The surface covered by this binder was a patch of aromatic side chains with charged residues around its rim. Strands of the target, a transposase IS200-like domain-containing protein from a Candidatus Uhrbacteria bacterium, supplied phenylalanines, a tyrosine and an arginine, while a helical stretch alongside added tyrosines and lysines.

Target sequence: MKKYNQPGDVHFSTFRTYKSYPFFKDENCCIIFLKNLEFYRQRYDLKIYGYAILLEHIHQMMRFDMVKYPQLTISKIIQDFKSSVARQIIDYYKSTAARKAGSQEPLLLAAISNLSMEQELHATHRVNKNHKLGLKYRLWQPGFYDFNIYTTKKFYEKLNYIHYNPIKHGLTDNISKYKYCSWKNYELGDHSIFKIDYPED

The starting design, an 80-residue minibinder: MSFLDELDEEIRAVMSSDEDDETKLEKKAKLKFKMLDHIMEKDFNGEKRSKEEEELEEELFEQLGELMEELRRRRKEKEQ

Structure prediction before any mutation:
Amino acid sequence: MKKYNQPGDVHFSTFRTYKSYPFFKDENCCIIFLKNLEFYRQRYDLKIYGYAILLEHIHQMMRFDMVKYPQLTISKIIQDFKSSVARQIIDYYKSTAARKAGSQEPLLLAAISNLSMEQELHATHRVNKNHKLGLKYRLWQPGFYDFNIYTTKKFYEKLNYIHYNPIKHGLTDNISKYKYCSWKNYELGDHSIFKIDYPED
Amino acid sequence: MSFLDELDEEIRAVMSSDEDDETKLEKKAKLKFKMLDHIMEKDFNGEKRSKEEEELEEELFEQLGELMEELRRRRKEKEQ
Repeated sequence: MKKYNQPGDVHFSTFRTYKSYPFFKDENCCIIFLKNLEFYRQRYDLKIYGYAILLEHIHQMMRFDMVKYPQLTISKIIQDFKSSVARQIIDYYKSTAARKAGSQEPLLLAAISNLSMEQELHATHRVNKNHKLGLKYRLWQPGFYDFNIYTTKKFYEKLNYIHYNPIKHGLTDNISKYKYCSWKNYELGDHSIFKIDYPED
Repeated sequence: MSFLDELDEEIRAVMSSDEDDETKLEKKAKLKFKMLDHIMEKDFNGEKRSKEEEELEEELFEQLGELMEELRRRRKEKEQ
């Protein structure tokens, strides 16, 4: 029996940005996301079967070995991953704001405004006193969607759904033009953006 | 009438309209995606899905896969 067909350990997951803000319109955020996906693939010995990075949400499909790692859960993986991505994107925006980014200024200002909504409230009161800078930045909406995949049929149904998502959301009329999606890995053998793991036949 | 029942009614109206077949299929797919998004929203809210909702979710993924393949086929034919 092939490992990726093991019951209960193939997950189709979806998670959303805070208030659906389109952070991933910025390609640097996509790059940070994919660097972290590779890092956690190695950290947790994951198989990454597919992904799509939309402007305000992510679809991905992955597997980990529940027999070898009985204490590991999809919730732990997603929580750690989301936390690390958020920290790095927030740091990216903080450093970019300090350097006054050029042609992306309107998008950066919108991103800072969303990230610092709670900070804006504290900043109003902070003018007189600066005792507590426990500013919270939120990249992600809490929670995530999870679907356990038990069959090859359901695997490809979810993979096809992932690959259609950029068209569903009007981001392209031709999926071959969409950069941050695993369609090219499967259809063209193109791993230049991110290397995926193929299900074993 | 539930939100899902309203979407089913709208699908029936689309399919009986005078629009061309490709436009009907595109609108049908958009409405079925809305149904799926509605069911998926429960996981984001930590709500438990009913057995009926789980069954509908599975049906929607299958139906959308068939629709997406048919739409891809039609667009390929137009490009040739």

Every structure here was computed, and every verdict on binding was a prediction from a modelled interface, not a measurement.

The binder met the target with its second and third helices. From helix 2, Phe33 and Leu36 lay against target Tyr161, Met40 and Phe44 against target Tyr145, and Asp37 and Glu41 formed salt bridges with target Lys168 and Arg16, respectively. From helix 3, Phe61 sat among target Phe12, Lys158 and Tyr161. Each mutant was made from, and compared with, the best design so far, called the template.

Binding with F33M was predicted to worsen. The binder's methionine reached the same target residues as the phenylalanine had, Tyr161, Tyr164 and Lys168, and binder Leu64 came to rest on Tyr161 too. A flexible chain may have filled this site less well than a ring in this template, but the contacts did not explain the loss.

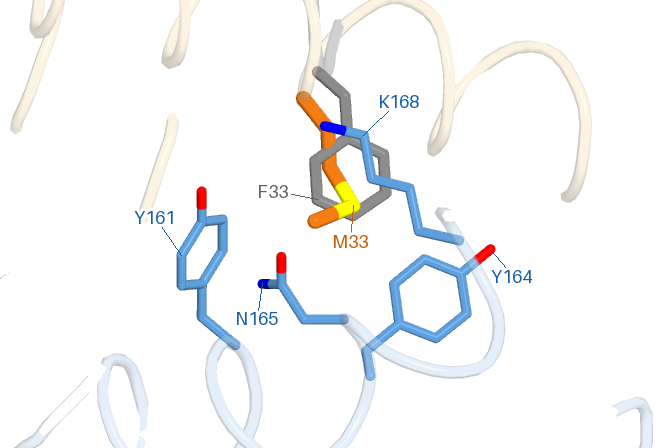
F33M beside target Tyr161, Tyr164 and Lys168, with the old side chain in gray, the new one in orange and target residues in blue. Throughout, dashed lines are the polar contacts of just the one model drawn; a bond that most other predictions lack is treated as absent in the text.

The F33I/R49I/E58A/F61Y mutant was expected to associate far less readily than the template. It could not be placed reliably on the target, so its new contacts were unknown. The mutations altered both binder phenylalanines lying on target Tyr161 and removed the charge that paired with target Lys154, whereas binder Arg49, in a loop, had only grazed the target. No single mutation could be blamed.

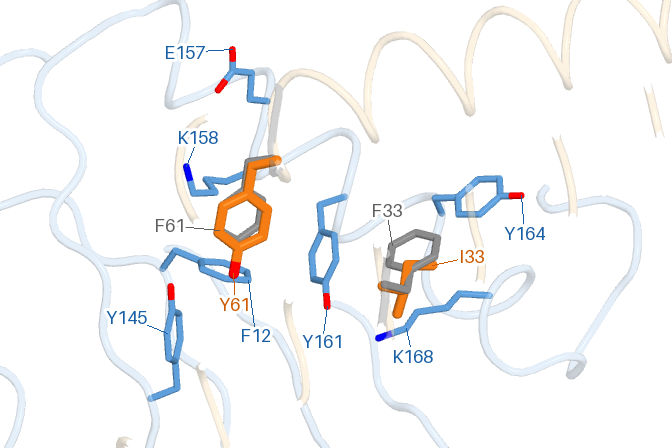
F61Y and F33I laid onto the template's pose, near target Phe12, Lys158, Tyr161 and Tyr164.

With G65S in place, the target was engaged better in the model. Binder Gly65, in helix 3, had made no lasting contact, whereas serine leaned on target Glu157 and hydrogen-bonded to target Asn160. Binder Glu62 also settled against Glu157. A small hydroxyl group plausibly suited this polar edge, and replacing glycine may have steadied the helix. This mutant became the template.

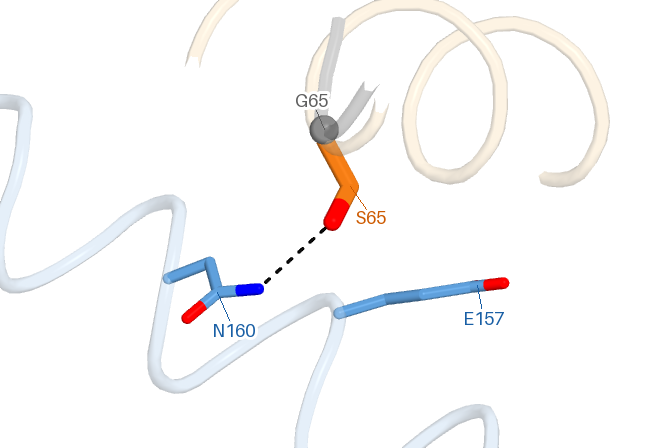
G65S with target Glu157 and Asn160.

L36I/E41P/D43N/E58T made predicted binding far worse. Binder Ile36 still lay on target Tyr161, but Pro41 traded the salt bridge with target Arg16 for contact with target Tyr145. Binder Asn43 left Tyr145, and Thr58 lost both the packing on target Phe147 and the salt bridge to target Lys154. Proline, which lacks a backbone hydrogen-bond donor, may also have strained helix 2.

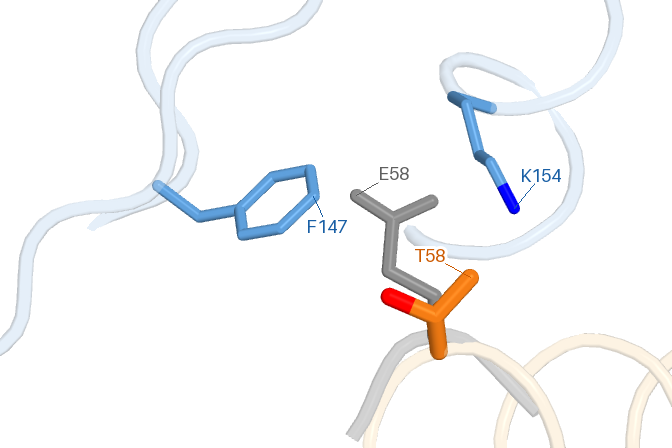
E58T with target Phe147 and Lys154.

Computed binding with D37Y fell sharply. Binder Asp37 had paired with target Lys168, and with tyrosine there no dependable bound arrangement emerged. Because the mutation came alone, the loss could be traced to this position. The likely causes were the missing negative charge, a ring too bulky for the site, or both.

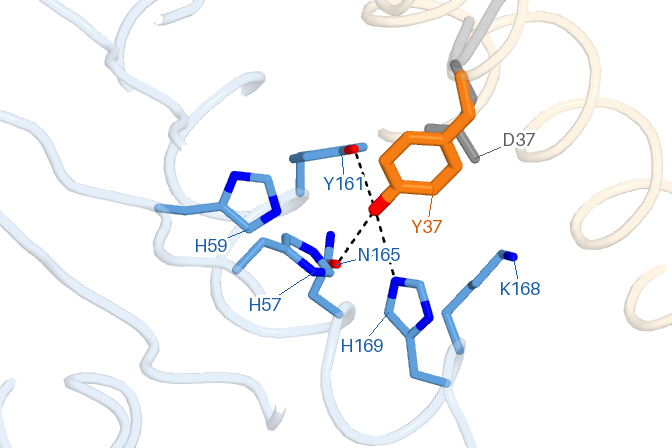
D37Y among target Tyr161, Asn165, Lys168 and His169.

The A29I/D37E/E41M/F44E mutant was predicted to associate more readily than the template. In the binder, Ile29 reached target Tyr164, which alanine had not, and the longer Glu37 kept the salt bridge to target Lys168 while packing against it and hydrogen-bonding to target His169. The salt bridge to target Arg16 moved one helical turn, from binder position 41 to Glu44, and Met41 lay along the arginine. Glu44 gave up the phenylalanine's contacts with target Thr14 and Phe15 but stayed against Phe144 and Tyr145, while binder Met40 gained target Phe12 and Tyr161. The credit could not be divided, and all four mutations were carried forward.

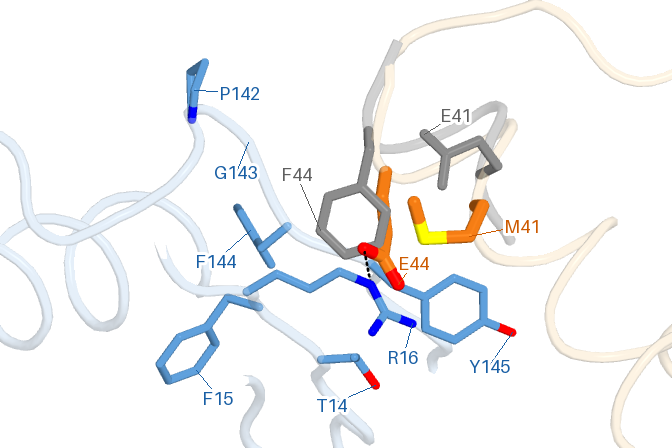
F44E and E41M around target Arg16, Phe144 and Tyr145.

With L71V in place, the modelled target was engaged about as well as by the template. Binder Leu71, in helix 3, had only brushed target Tyr164, and the shorter valine made no steady contact. Binder Glu37 also lost its packing on target Lys168 and its hydrogen bond to target His169, which suggested that these were dispensable. The template kept its leucine.

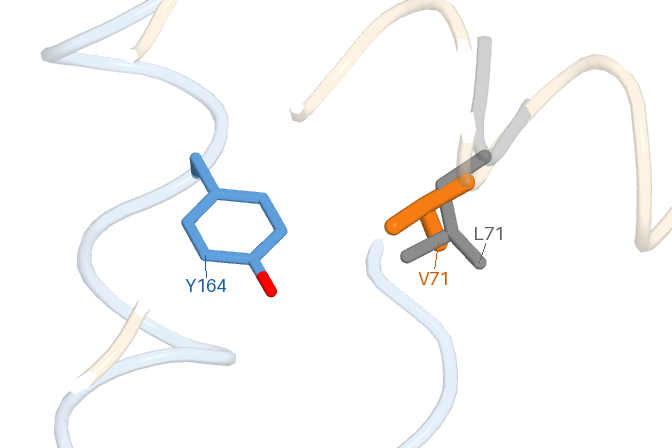
L71V beside target Tyr164.

E37D/E58P made little difference to expected binding. Binder Asp37 preserved the salt bridge to target Lys168 without the glutamate's other contacts. Binder Pro58 gave up target Phe147 and the salt bridge to target Lys154, and Ile29 slipped off target Tyr164. New backbone hydrogen bonds, from binder Asp43 and Glu44 to target Phe144 and Gly143, may have compensated. Neither mutation was kept.

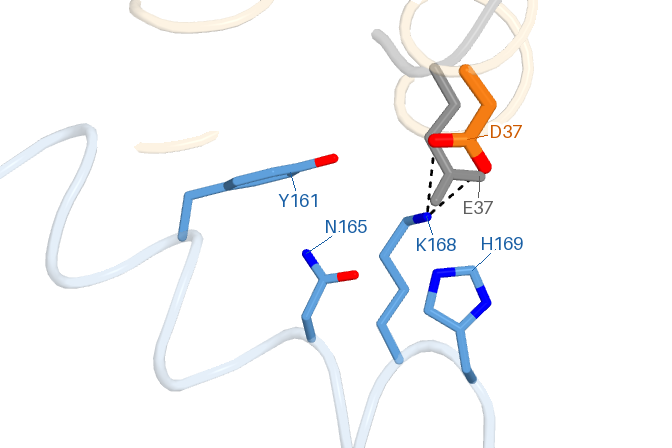
E37D with target Tyr161, Lys168 and His169.

Binding with L36G/M41D was predicted to worsen greatly. Glycine at binder position 36 no longer touched target Tyr161. Binder Asp41 formed a salt bridge with target Arg16, but binder Glu44 ceased to pack against that arginine. The added charge pair apparently could not offset the lost nonpolar cover or a helix loosened by glycine, although the two mutations were not tested apart.

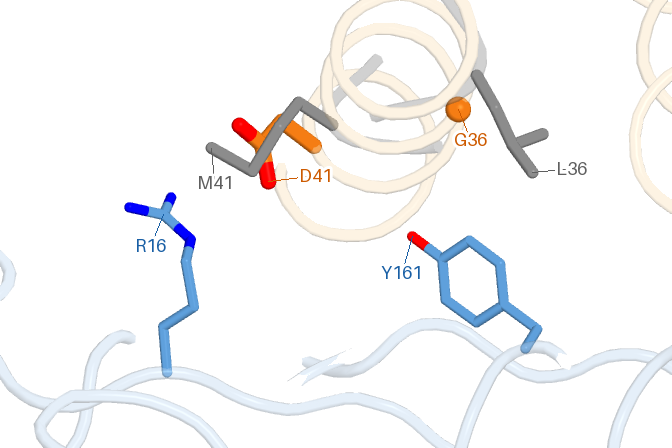
M41D and L36G with target Arg16 and Tyr161.

The I29V/M40S/E58K/S65T mutant was computed to associate far less readily, and its position on the target was uncertain. In the template, binder Met40 had spanned target Phe12, Tyr145 and Tyr161, a space that a small polar serine would probably leave unfilled. E58K also put a positive charge where the binder had paired with target Lys154. Either could have mattered, as could the subtler changes facing target Tyr164 and Asn160.

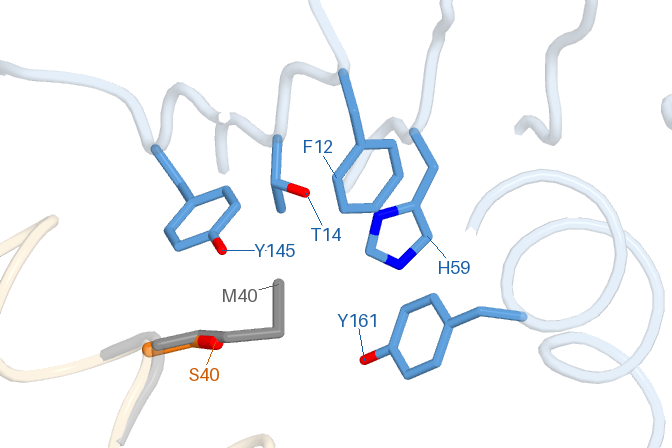
M40S laid onto the template's pose, near target Phe12, Tyr145 and Tyr161.

With F33M in place on the current template, the target was predicted to be engaged better. Binder Met33 retained target Tyr161, Tyr164 and Lys168 and added Asn165, while binder Lys30 came to lie on Lys168. The same mutation had hurt the starting design. The neighbouring binder positions 29 and 37 had since changed, perhaps creating a site that suited a flexible side chain, so a verdict from one template need not hold in another. Met33 was carried forward.

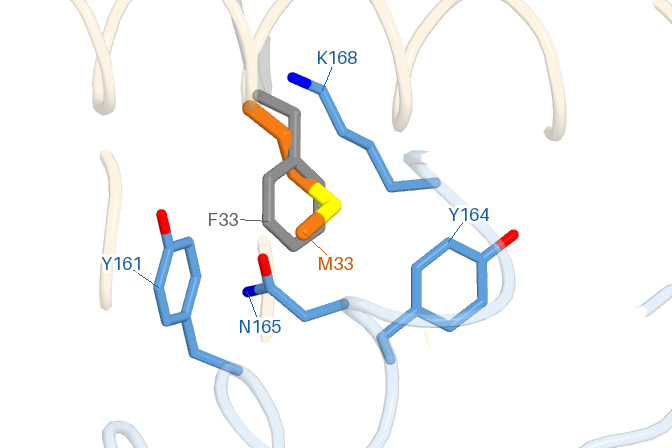
F33M with target Tyr161, Tyr164, Asn165 and Lys168.

M33L/E62A/L64I/M68V made modelled binding far worse. In the binder, Leu33 lost target Asn165, Ala62 lost the salt bridge to target Lys153, Ile64 lost a faint touch on target Tyr161, and Val68 kept target Tyr164 but not Asn160. Several small retreats probably added up, and the beta-branched isoleucine and valine may have suited helix 3 poorly.

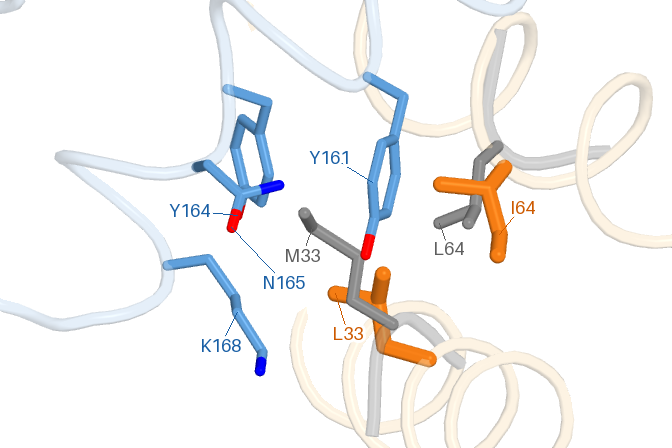
M33L and L64I near target Tyr161, Tyr164 and Asn165.

Binding with K30Y/E37D/E44Q/E58K was expected to worsen. Binder Tyr30 still lay on target Lys168, and Asp37 kept its salt bridge there while hydrogen-bonding to target Tyr161. Binder Gln44 and Lys58 both stayed in contact with the target, but their salt bridges to its Arg16 and Lys154 were gone. Those lost charge pairs offered the likeliest explanation, though neither was isolated here.

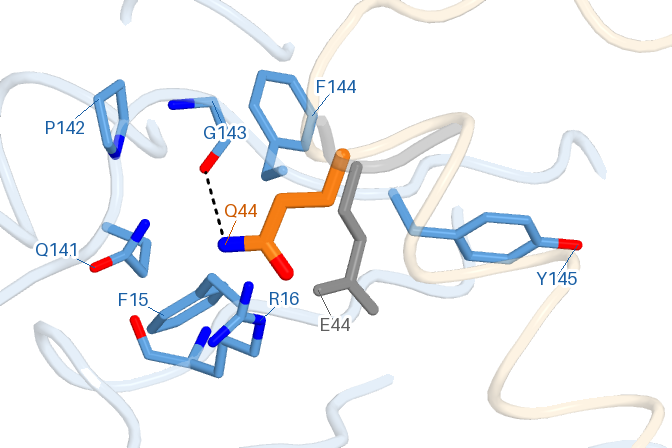
E44Q among target Phe15, Arg16, Gly143 and Phe144.

The L36V/R49K mutant was predicted to associate more readily than the template. Binder Val36 rested on target Tyr161 as leucine had, and Lys49 skimmed target Tyr145 as arginine had. Elsewhere, binder Lys30 gained target Ile167. The smaller valine may have let helix 2 settle a little differently, but the contacts at the mutated sites did not explain the gain. Both mutations entered the template.

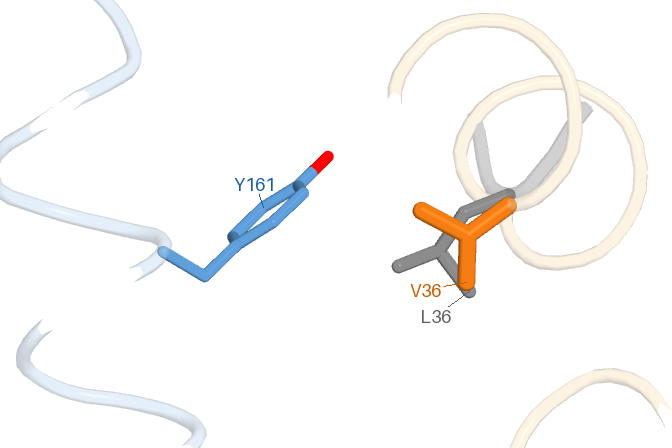
L36V beside target Tyr161.

With E44K in place, the target was engaged worse in the model. Binder Glu44 had formed a salt bridge with target Arg16 and lain against Phe144 and Tyr145. Lysine lost those aromatic contacts and set a positive charge beside the arginine, and a new salt bridge from binder Arg72 to target Glu187 did not make up the difference. This single mutation supported the inference that charge mattered at position 44.

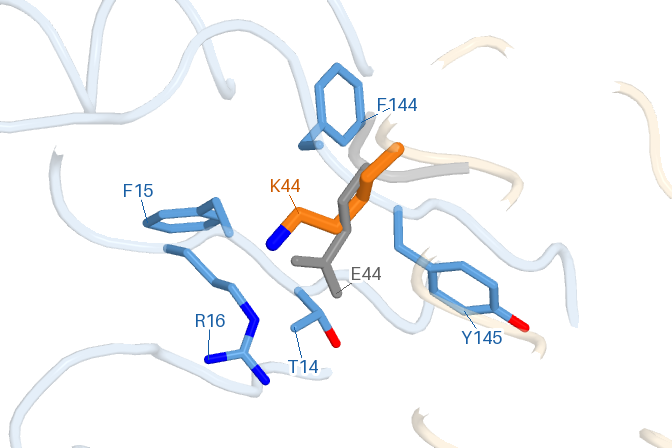
E44K with target Arg16, Phe144 and Tyr145.

E26F/V36W/M40F/E58W made computed binding far worse and left no trustworthy model of the complex. Binder Val36 and Met40 had already been in contact with target Tyr161, so large rings there probably overfilled the interface. E58W also removed the partner of target Lys154, while binder Glu26 had scarcely reached target Tyr164. An aromatic surface did not necessarily welcome more aromatic residues.

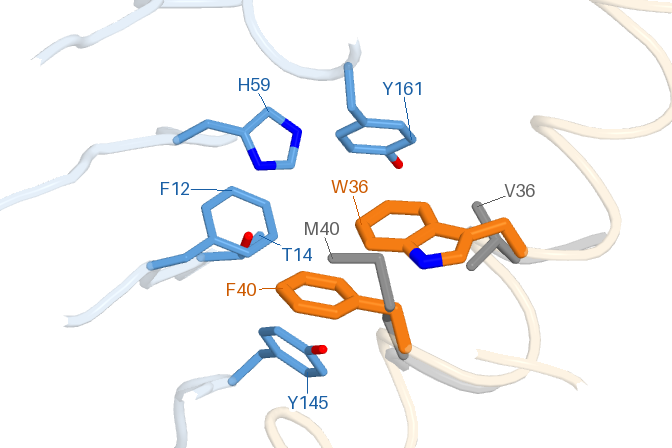
M40F and V36W laid onto the template's pose, near target Phe12, Tyr145 and Tyr161.

Predicted binding with E37F/D43I dropped steeply, again without a reliable placement. Binder Glu37 had formed salt bridges with target Arg16 and Lys168, and binder Asp43 had lain on target Tyr145. The result echoed D37Y, with a ring replacing an acid beside positive charge, although D43I may have contributed.

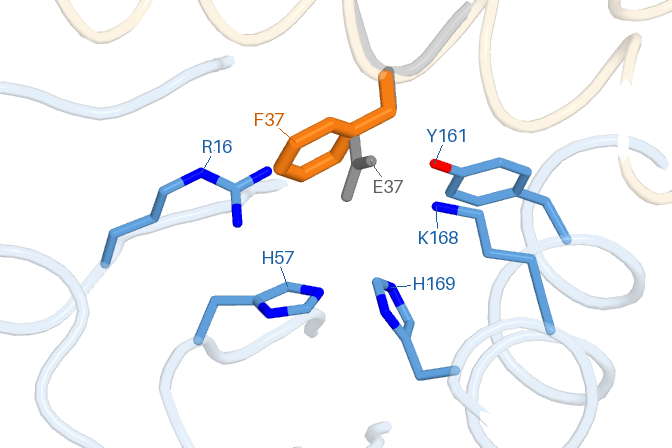
E37F laid onto the template's pose, near target Arg16, Lys168 and His169.

The best design overall was the one produced by L36V/R49K. Relative to the start it carried A29I/F33M/L36V/D37E/E41M/F44E/R49K/G65S, and it was predicted to bind far better, with a confidently modelled interface.

Final sequence: MSFLDELDEEIRAVMSSDEDDETKLEKKIKLKMKMVEHIMMKDENGEKKSKEEEELEEELFEQLSELMEELRRRRKEKEQ

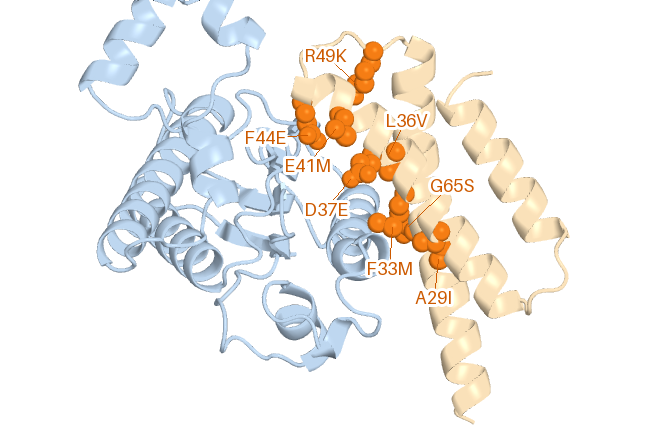
The whole final complex, with the target in pale blue, the binder in pale orange and the side chains that differ from the start as orange spheres.

For this target, the predictions favored a binder that covered the aromatic patch with moderately sized nonpolar side chains from helix 2: Ile29 on target Tyr164, Met33 and Val36 on target Tyr161, and Met40 across target Phe12, Tyr145 and Tyr161. Methionine at 33 was preferred only after other positions had changed. Around that core they favored acids facing the target's positive charges, with glutamate or aspartate at binder position 37 for Lys168, and glutamate at 44, flanked by Met41, for Arg16. On helix 3 they favored serine over glycine at 65, facing target Glu157 and Asn160. Binder Glu57, Phe61, Glu62 and Met68 also carried the interface, though none was tested alone, while Leu71 and, in one pairing, Glu58 tolerated change.

The predictions disfavored an aromatic ring at binder position 37 and a positive charge at 44. On the weaker evidence of combined mutations, they also argued against glycine or tryptophan at 36, serine or phenylalanine at 40, and proline at 41.